# Design review: a minibinder against a CoA-binding domain protein

The starting design was a helical, 64-residue minibinder with no reliably predicted seat on its target, a CoA-binding domain-containing protein from unclassified bacteria.

Target: MTAQDILRTKKTFAVVGATPDPWKYGYEVLATLIEAGYTVLPINPKYPEIEGIRCYASLADLPQKPEVVISALAPANTERVVEKVQELGIELLWMPPGCWSEEAVKKCEAIGQPFIYDVCPIGTLKMMQRGSEQK

Starting binder: GSYEEEEKLMEEMMKEAERLVEEGKDEELEKAFKKYYELMEKVSGIDAYEFYAYVFKLYKKLLP

Modelled complex:
């Protein structure tokens, strides 16, 4: 399943490492997906909310199971997300550029967790929207 | 210094990305960004997380 297929067919996302800091990747992923009409559940134990949206301390605290988890964390921190995602039975882990390591990928493979990595969800969405307009 | 070299590479990357979008070669953007990450890491030691945080903002600017 390609990044475009995921964005065309999935509606509910969680962003681990979401943040109110507009200079951070976790902000950009959260904001962009919300603007595009997705249901997005931000996760960061530092914040009770982000720009009026309730933020959860962990994936286990979510009121619904997301179809996709995006890890907007530095590579070493993403490794811990892999096990939690698999334990909760989440369909797909998405590890964007700058948010994955060889160790995280190997861990996904070893435990059988479906994943996509090294593809930017923001860039993919924007290219899809641009391609649609150019037809 | 190394900071100045990184700034020049950021400017070059932005110009190349703008050109690729103008030419309708949007699918080449990810490859171009990876090239510039490797160059900047070499000159300044920028890490992948920091670099790609900037790139994500650039996507929004270039593909509004």
């Amino acid at each position: 399943m390609t990044a475009q297929d995921i964005l065309r067919t999935k509606k509910t996302f969680a962003v681990v490492g979401a943040t109110p800091d507009p200079w951070k990747y976790g902000y950009e992923v959260l904001a962009t997906l919300i603007e595009a009409g997705y249901t997005v559940l931000p996760i960061n134990p530092k914040y009770p909310e982000i720009e009026g949206i309730r933020c959860y301390a962990s994936l286990a605290d979510l009121p619904q199971k997301p179809e996709v988890v995006i890890s907007a964390l530095a590579p070493a921190n993403t490794e811990r997300v892999v096990e939690k995602v698999q334990e909760l039975g989440i369909e797909l882990l998405w590890m964007p550029p700058g948010c994955w390591s060889e160790e995280a990928v190997k861990k996904c493979e070893a435990i059988g967790q479906p994943f996509i990595y090294d593809v930017c969800p923001i860039g993919t969405l924007k290219m899809m929207q641009r391609g649609s307009e150019q037809k | 210094g190394s900071y100045e070299e990184e700034e020049k590479l950021m400017e070059e990357m932005m110009k190349e990305a703008e050109r690729l979008v103008e030419e309708g070669k949007d699918e080449e953007l990810e490859k171009a960004f990876k090239k510039y990450y490797e160059l900047m890491e070499k000159v300044s030691g920028i890490d992948a997380y920091e670099f790609y945080a900037y790139v994500f903002k650039l996507y929004k600017k270039l593909l509004p």

Every structure and effect described here was computed, and none was confirmed by experiment. All mutations were in the binder, and each mutant was built on and compared with the template, the best design up to that point.

## 1. Y49I and Y52V

Y49I with Y52V was predicted to be unfavorable for binding. Both replaced helix 3 tyrosines with smaller aliphatic residues. Neither template nor mutant docked convincingly, so contacts could not explain the decline.

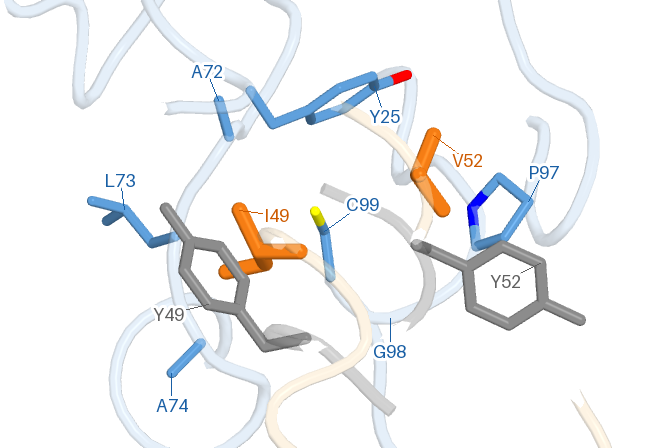
Y49I and Y52V near target Y25, L73 and G98, with old side chains gray, new ones orange and target residues blue. Each close-up shows one of several predicted models, with close polar atoms joined by dashes; the text counts only contacts that most of the models share.

## 2. Y49I, F56A, Y59W and L63I

Relative to the template, Y49I, F56A, Y59W and L63I greatly strengthened the predicted association. A defined pose emerged. In helix 3, I49 lay against target L73 and C99, A56 against target Y25 and E28, and W59 across target G123, K126 and M127. In the following loop, I63 touched target K126 and R130 and hydrogen-bonded to K126 through its backbone.

The broad indole plausibly suited a patch of glycine, methionine and lysine's hydrocarbon stem, while alanine may have let the helix approach closely. No single mutation could be credited. All four entered the template.

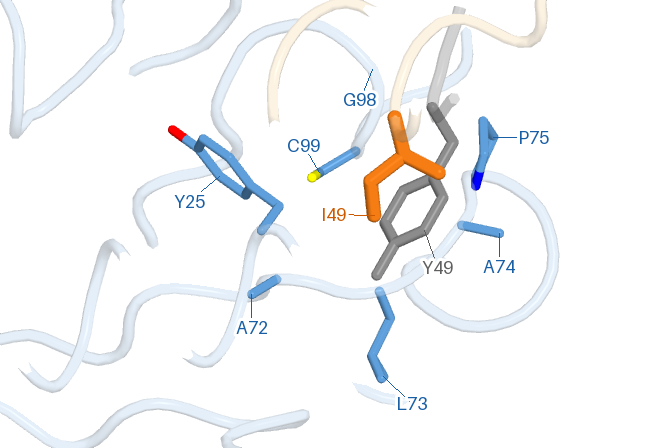
Y49I near target Y25, L73 and C99.

## 3. A53L and A56V

With A53L and A56V, the modelled hold became much looser. Binder residue 53 had touched target K24 and Y25; as leucine it met W23, K24 and E28. V56 added target I122, but the pose shifted, and the binder lost contacts with target L73 and R130. The extra bulk probably displaced helix 3.

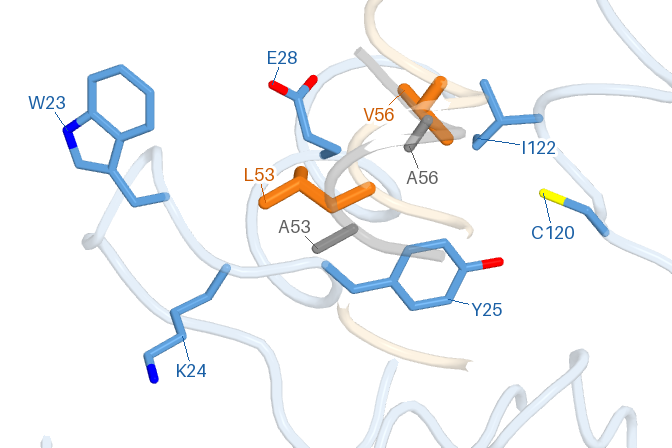
A53L and A56V near target W23, K24, Y25, E28 and I122.

## 4. V21H and I49K

Once V21H and I49K were made, the binder was expected to grip far more loosely, and its placement became uncertain. The backbone of V21, in helix 1, had hydrogen-bonded to target R130. I49 had rested against target L73 and C99, nonpolar neighbors likely to suit a charged lysine poorly.

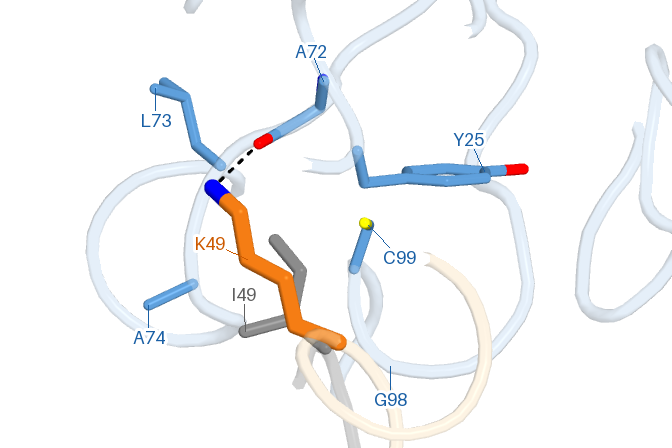
I49K near target Y25, L73 and C99.

## 5. D47K

D47K was predicted to be strongly unfavorable, leaving no dependable pose. This binder loop residue had made no consistent target contact, so contacts did not explain the loss. Reversing its charge may have repelled nearby target K24 or destabilized the start of helix 3.

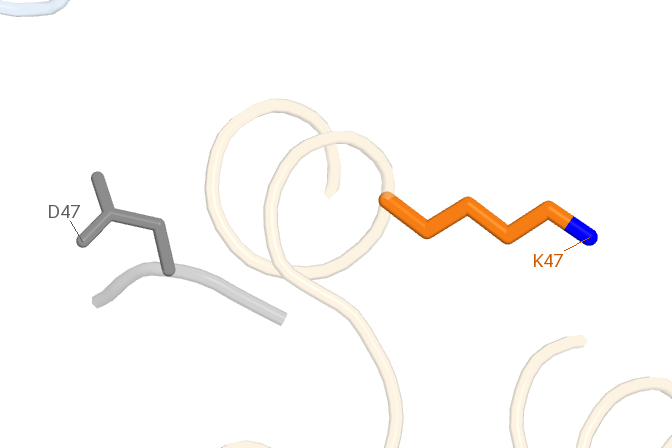
D47K laid onto the template's pose, with no target residue close enough to draw.

## 6. A53G

A53G strengthened the predicted association and was carried forward. Alanine had pressed against target K24 and Y25, whereas glycine only grazed the W23–E28 stretch. Binder I49 gave up target C99 but gained contact with K24 and a backbone-to-backbone hydrogen bond with Y25, and binder A48 reached target G98. Glycine usually costs helix stability, but removing the methyl apparently let helix 3 settle closer.

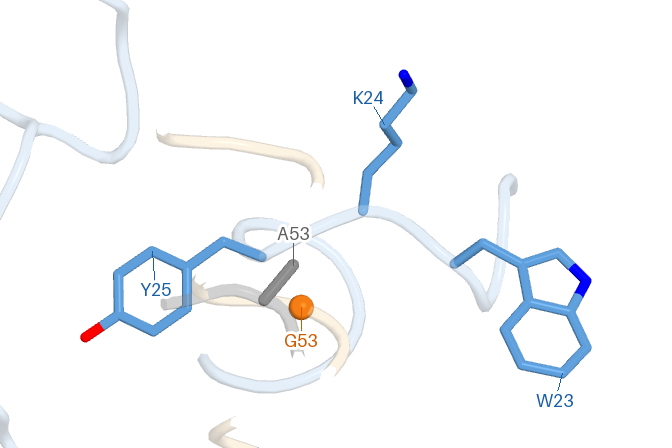
A53G beside target W23, K24 and Y25.

## 7. G24W and W59M

G24W with W59M left the predicted hold much looser and the pose unresolved. Binder G24, in a loop, had only brushed target R130, while W59 had covered target I122, G123, K126 and M127. Methionine lacked that flat surface, and tryptophan may have strained the loop; either could have been responsible.

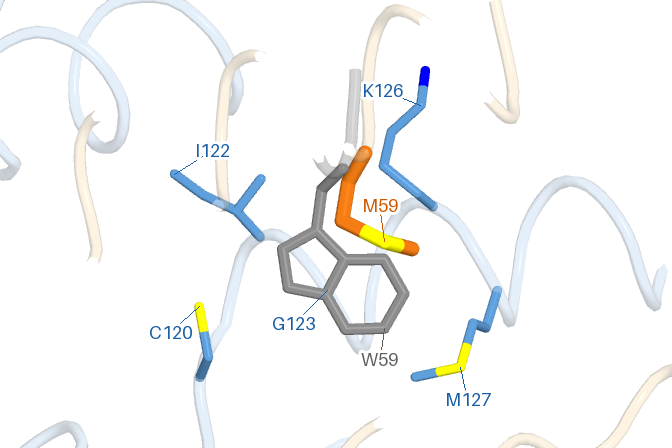
W59M near target I122, G123, K126 and M127.

## 8. K57W and W59Y

After K57W and W59Y, the binder was expected to grip more loosely. K57, in helix 3, had hydrogen-bonded to the backbone of target P22, leaned on W23 and formed a salt bridge with E28. Tryptophan, lacking the charge, merely skimmed E28. Binder Y59 kept target G123 and M127 but lost I122 and K126. Both losses plausibly contributed.

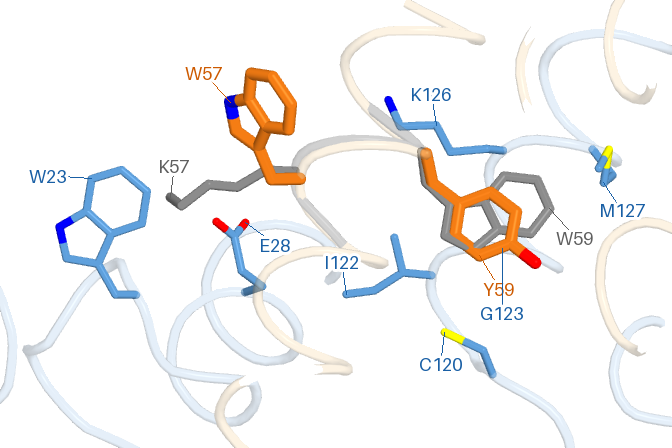
K57W and W59Y near target W23, E28, G123 and M127.

## 9. E27R, I49F, G53I and K60Y

The computed effect of E27R, I49F, G53I and K60Y was strongly unfavorable, and no clear pose remained. Binder E27, in helix 2, had hardly met target M127. The other mutations added bulk beside target K24 and Y25 and removed binder K60's salt bridge to target E28. Crowding and lost charge pairing were both credible causes.

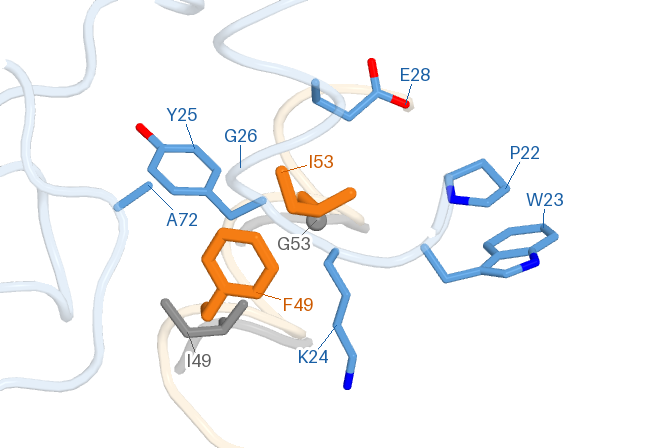
I49F and G53I laid onto the template's pose near target W23, K24, Y25 and E28.

## 10. I49Y and G53F

I49Y and G53F greatly weakened the modelled association. Binder Y49 spread over target Y25, L73, A74, G98 and C99 and hydrogen-bonded to the A72 backbone, but lost the backbone bond to Y25. F53 pressed into the stretch glycine had grazed. Meanwhile, binder A48 and Y52 lost target G98, and Y52 also lost Y25. The rings seemed to gain contacts at their neighbors' expense.

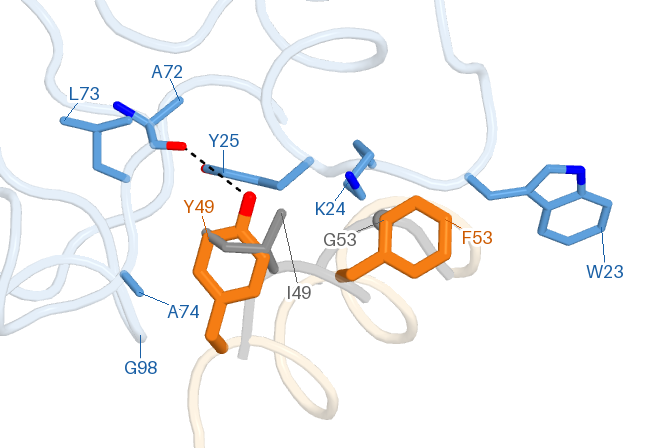
I49Y and G53F near target W23, K24, Y25 and L73.

## 11. I49Y and W59Y

With I49Y and W59Y, the predicted hold was much looser. Binder Y49 kept the backbone bond to target Y25 and added hydrogen bonds to the G17 and G26 backbones, but left L73. Binder Y59 lost target K126, and Y52 lost target G98. The new polar contacts apparently could not repay the lost packing.

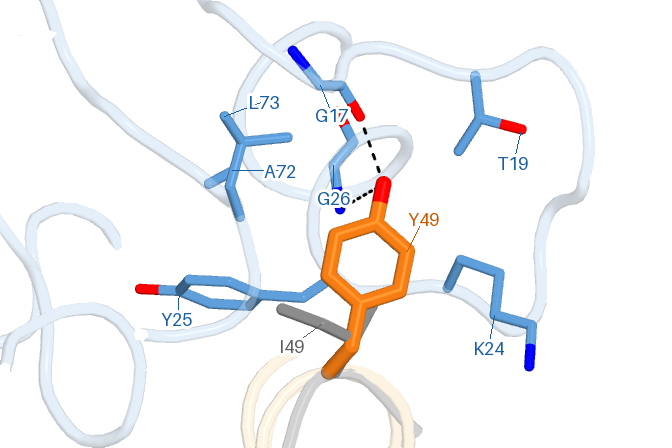
I49Y near target G17, Y25, G26 and L73.

## 12. G53L and I63Q

Once G53L and I63Q were made, the expected grip was far looser and the binder could not be placed reliably. Leucine probably crowded target K24 and Y25. Glutamine replaced the nonpolar side chain that had rested on target K126 and R130, which may also have mattered.

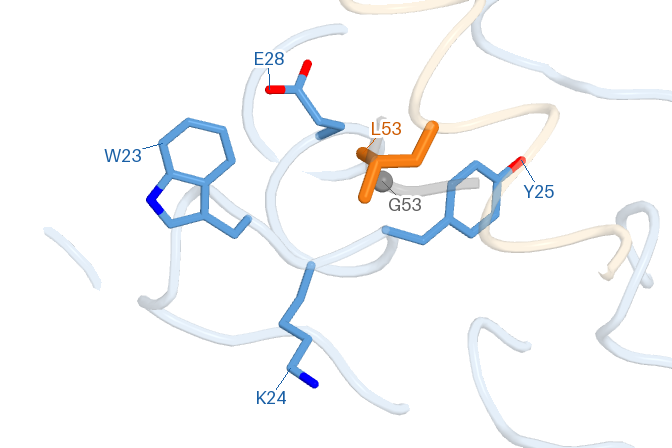
G53L near target W23, K24, Y25 and E28.

## 13. M14E and E50D

M14E with E50D was predicted to be favorable, and both were kept. Binder position 14, in helix 1, had no consistent target contact before or after. In helix 3, E50 had only brushed target W23 and K24, whereas D50 formed a salt bridge with K24. The shorter acid probably placed its charge better, though it was not tested alone.

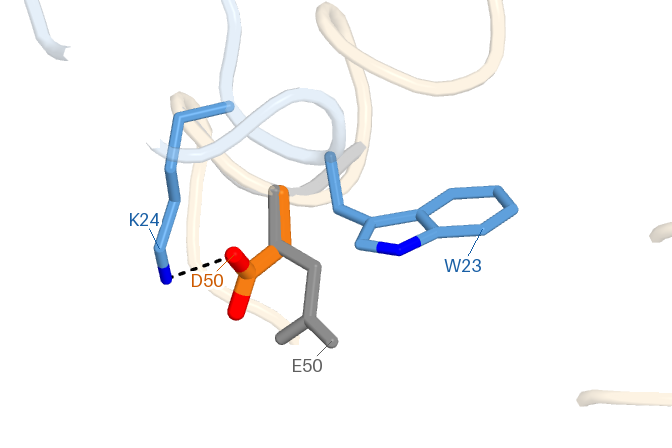
E50D beside target W23 and K24.

## 14. Y52G and K60N

Y52G and K60N greatly weakened the predicted association. Binder Y52 had spanned target Y25, P97 and G98; glycine scarcely reached Y25. Binder K60 traded salt bridges with target E28 and E35 for asparagine's hydrogen bonds to E28, T32 and K126. Binder I49 also lost its backbone bond to target Y25. Losing both ring and charge likely unseated helix 3.

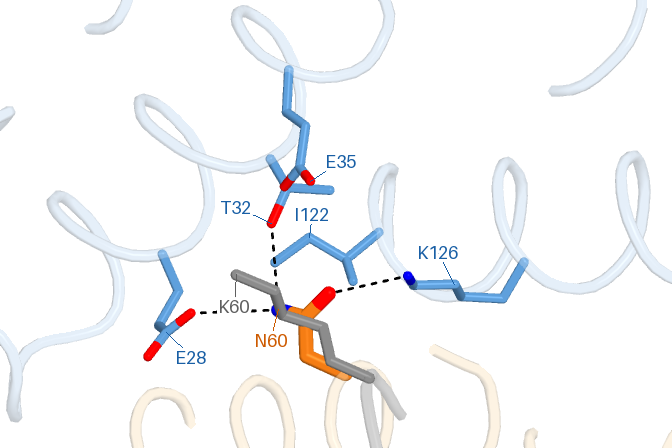
K60N near target E28, T32, E35 and K126.

## 15. D26Y and I49L

D26Y with I49L tightened the modelled hold, and both joined the template. In helix 2, binder residue 26 kept target M127 but gave up its salt bridge with R130. Binder L49 retained target L73 and the backbone bond to Y25, and rested on Y25 in place of K24. Binder A56 gained target I122, and L62 replaced V21 as a backbone partner of target R130, while binder E30 lost target V119 and C120. Better nonpolar fit may have outweighed the losses, but the contacts did not settle this.

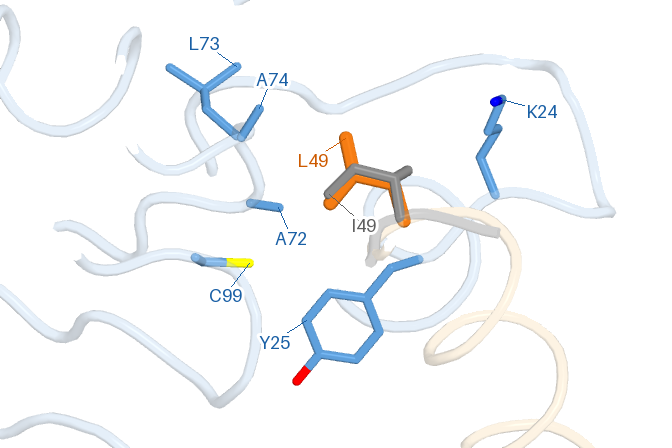
I49L near target K24, Y25 and L73.

## 16. Y52F and G53P

After Y52F and G53P, the binder was expected to grip far more loosely, with no trustworthy pose. Phenylalanine kept the ring that had met target Y25, P97 and G98, dropping only the hydroxyl. Proline, which disrupts helical hydrogen bonding, was the likelier cause, though it was not isolated.

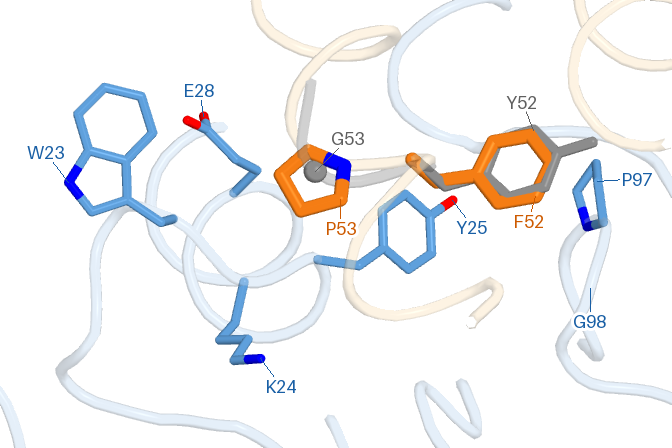
Y52F and G53P near target K24, Y25, P97 and G98.

## 17. W59Y and L62W

W59Y with L62W was predicted to be unfavorable. Binder Y59 kept tryptophan's partners, target G123, K126 and M127, and added I122. However, W62 lost leucine's backbone hydrogen bond to target R130, binder K60 lost target K126, and binder P64 lost its backbone bond to target Q129. The binder's C-terminal end appeared less well seated.

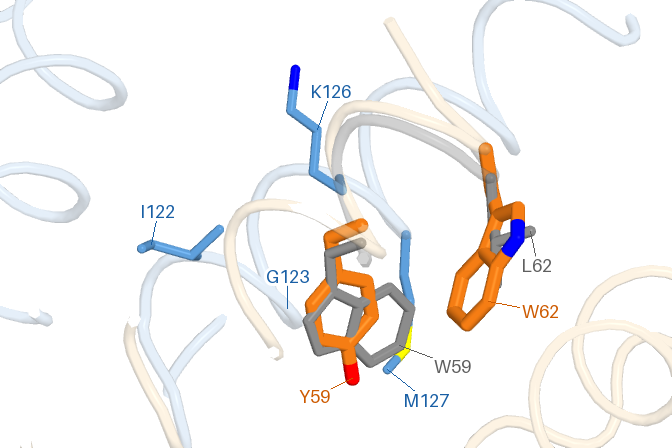
W59Y and L62W, with target I122, G123, K126 and M127.

## What the target wants from a binder

Mutant 15 was the best design, with a confidently modelled interface and much stronger predicted binding than the start. It carried M14E, D26Y, Y49L, E50D, A53G, F56A, Y59W and L63I.

Final binder: GSYEEEEKLMEEMEKEAERLVEEGKYEELEKAFKKYYELMEKVSGIDALDFYGYVAKLWKKLIP

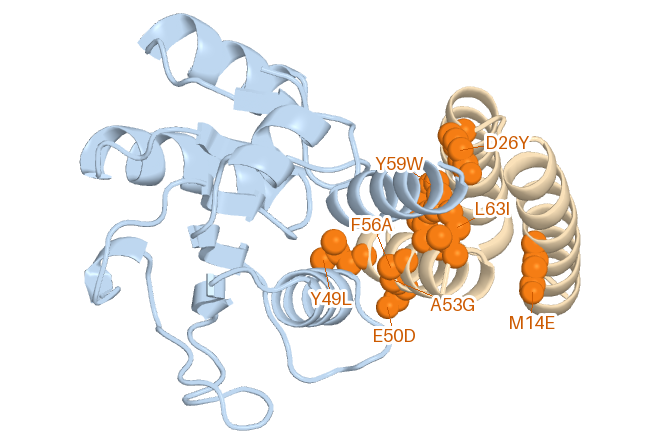
The final complex, with the target pale blue, the binder pale orange and side chains changed from the start as orange spheres.

The predictions favored a closely seated helix 3 carrying most of the interface. The binder did best with leucine or isoleucine at 49 against target Y25 and L73, tyrosine at 52 over target P97 and G98, and tryptophan at 59 across target G123, K126 and M127. Between them it needed clearance, with glycine at 53 and alanine at 56.

Complementary charges flanked this core. Binder D47 and D50 paired with target K24, binder K57 and K60 with target E28, and binder K34 with target D118. Binder Y26 and I63 added packing against target M127 and K126, respectively, while the backbone of binder residues 62–64 bonded to target K126, Q129 and R130.

The predictions argued against lysine at binder position 47, bulk or proline at 53, aromatic or charged residues at 49, smaller side chains at 52 or 59, and loss of the lysines at 57 and 60. Only D47K and A53G were tested alone, so the other preferences remain inferences from combined mutations.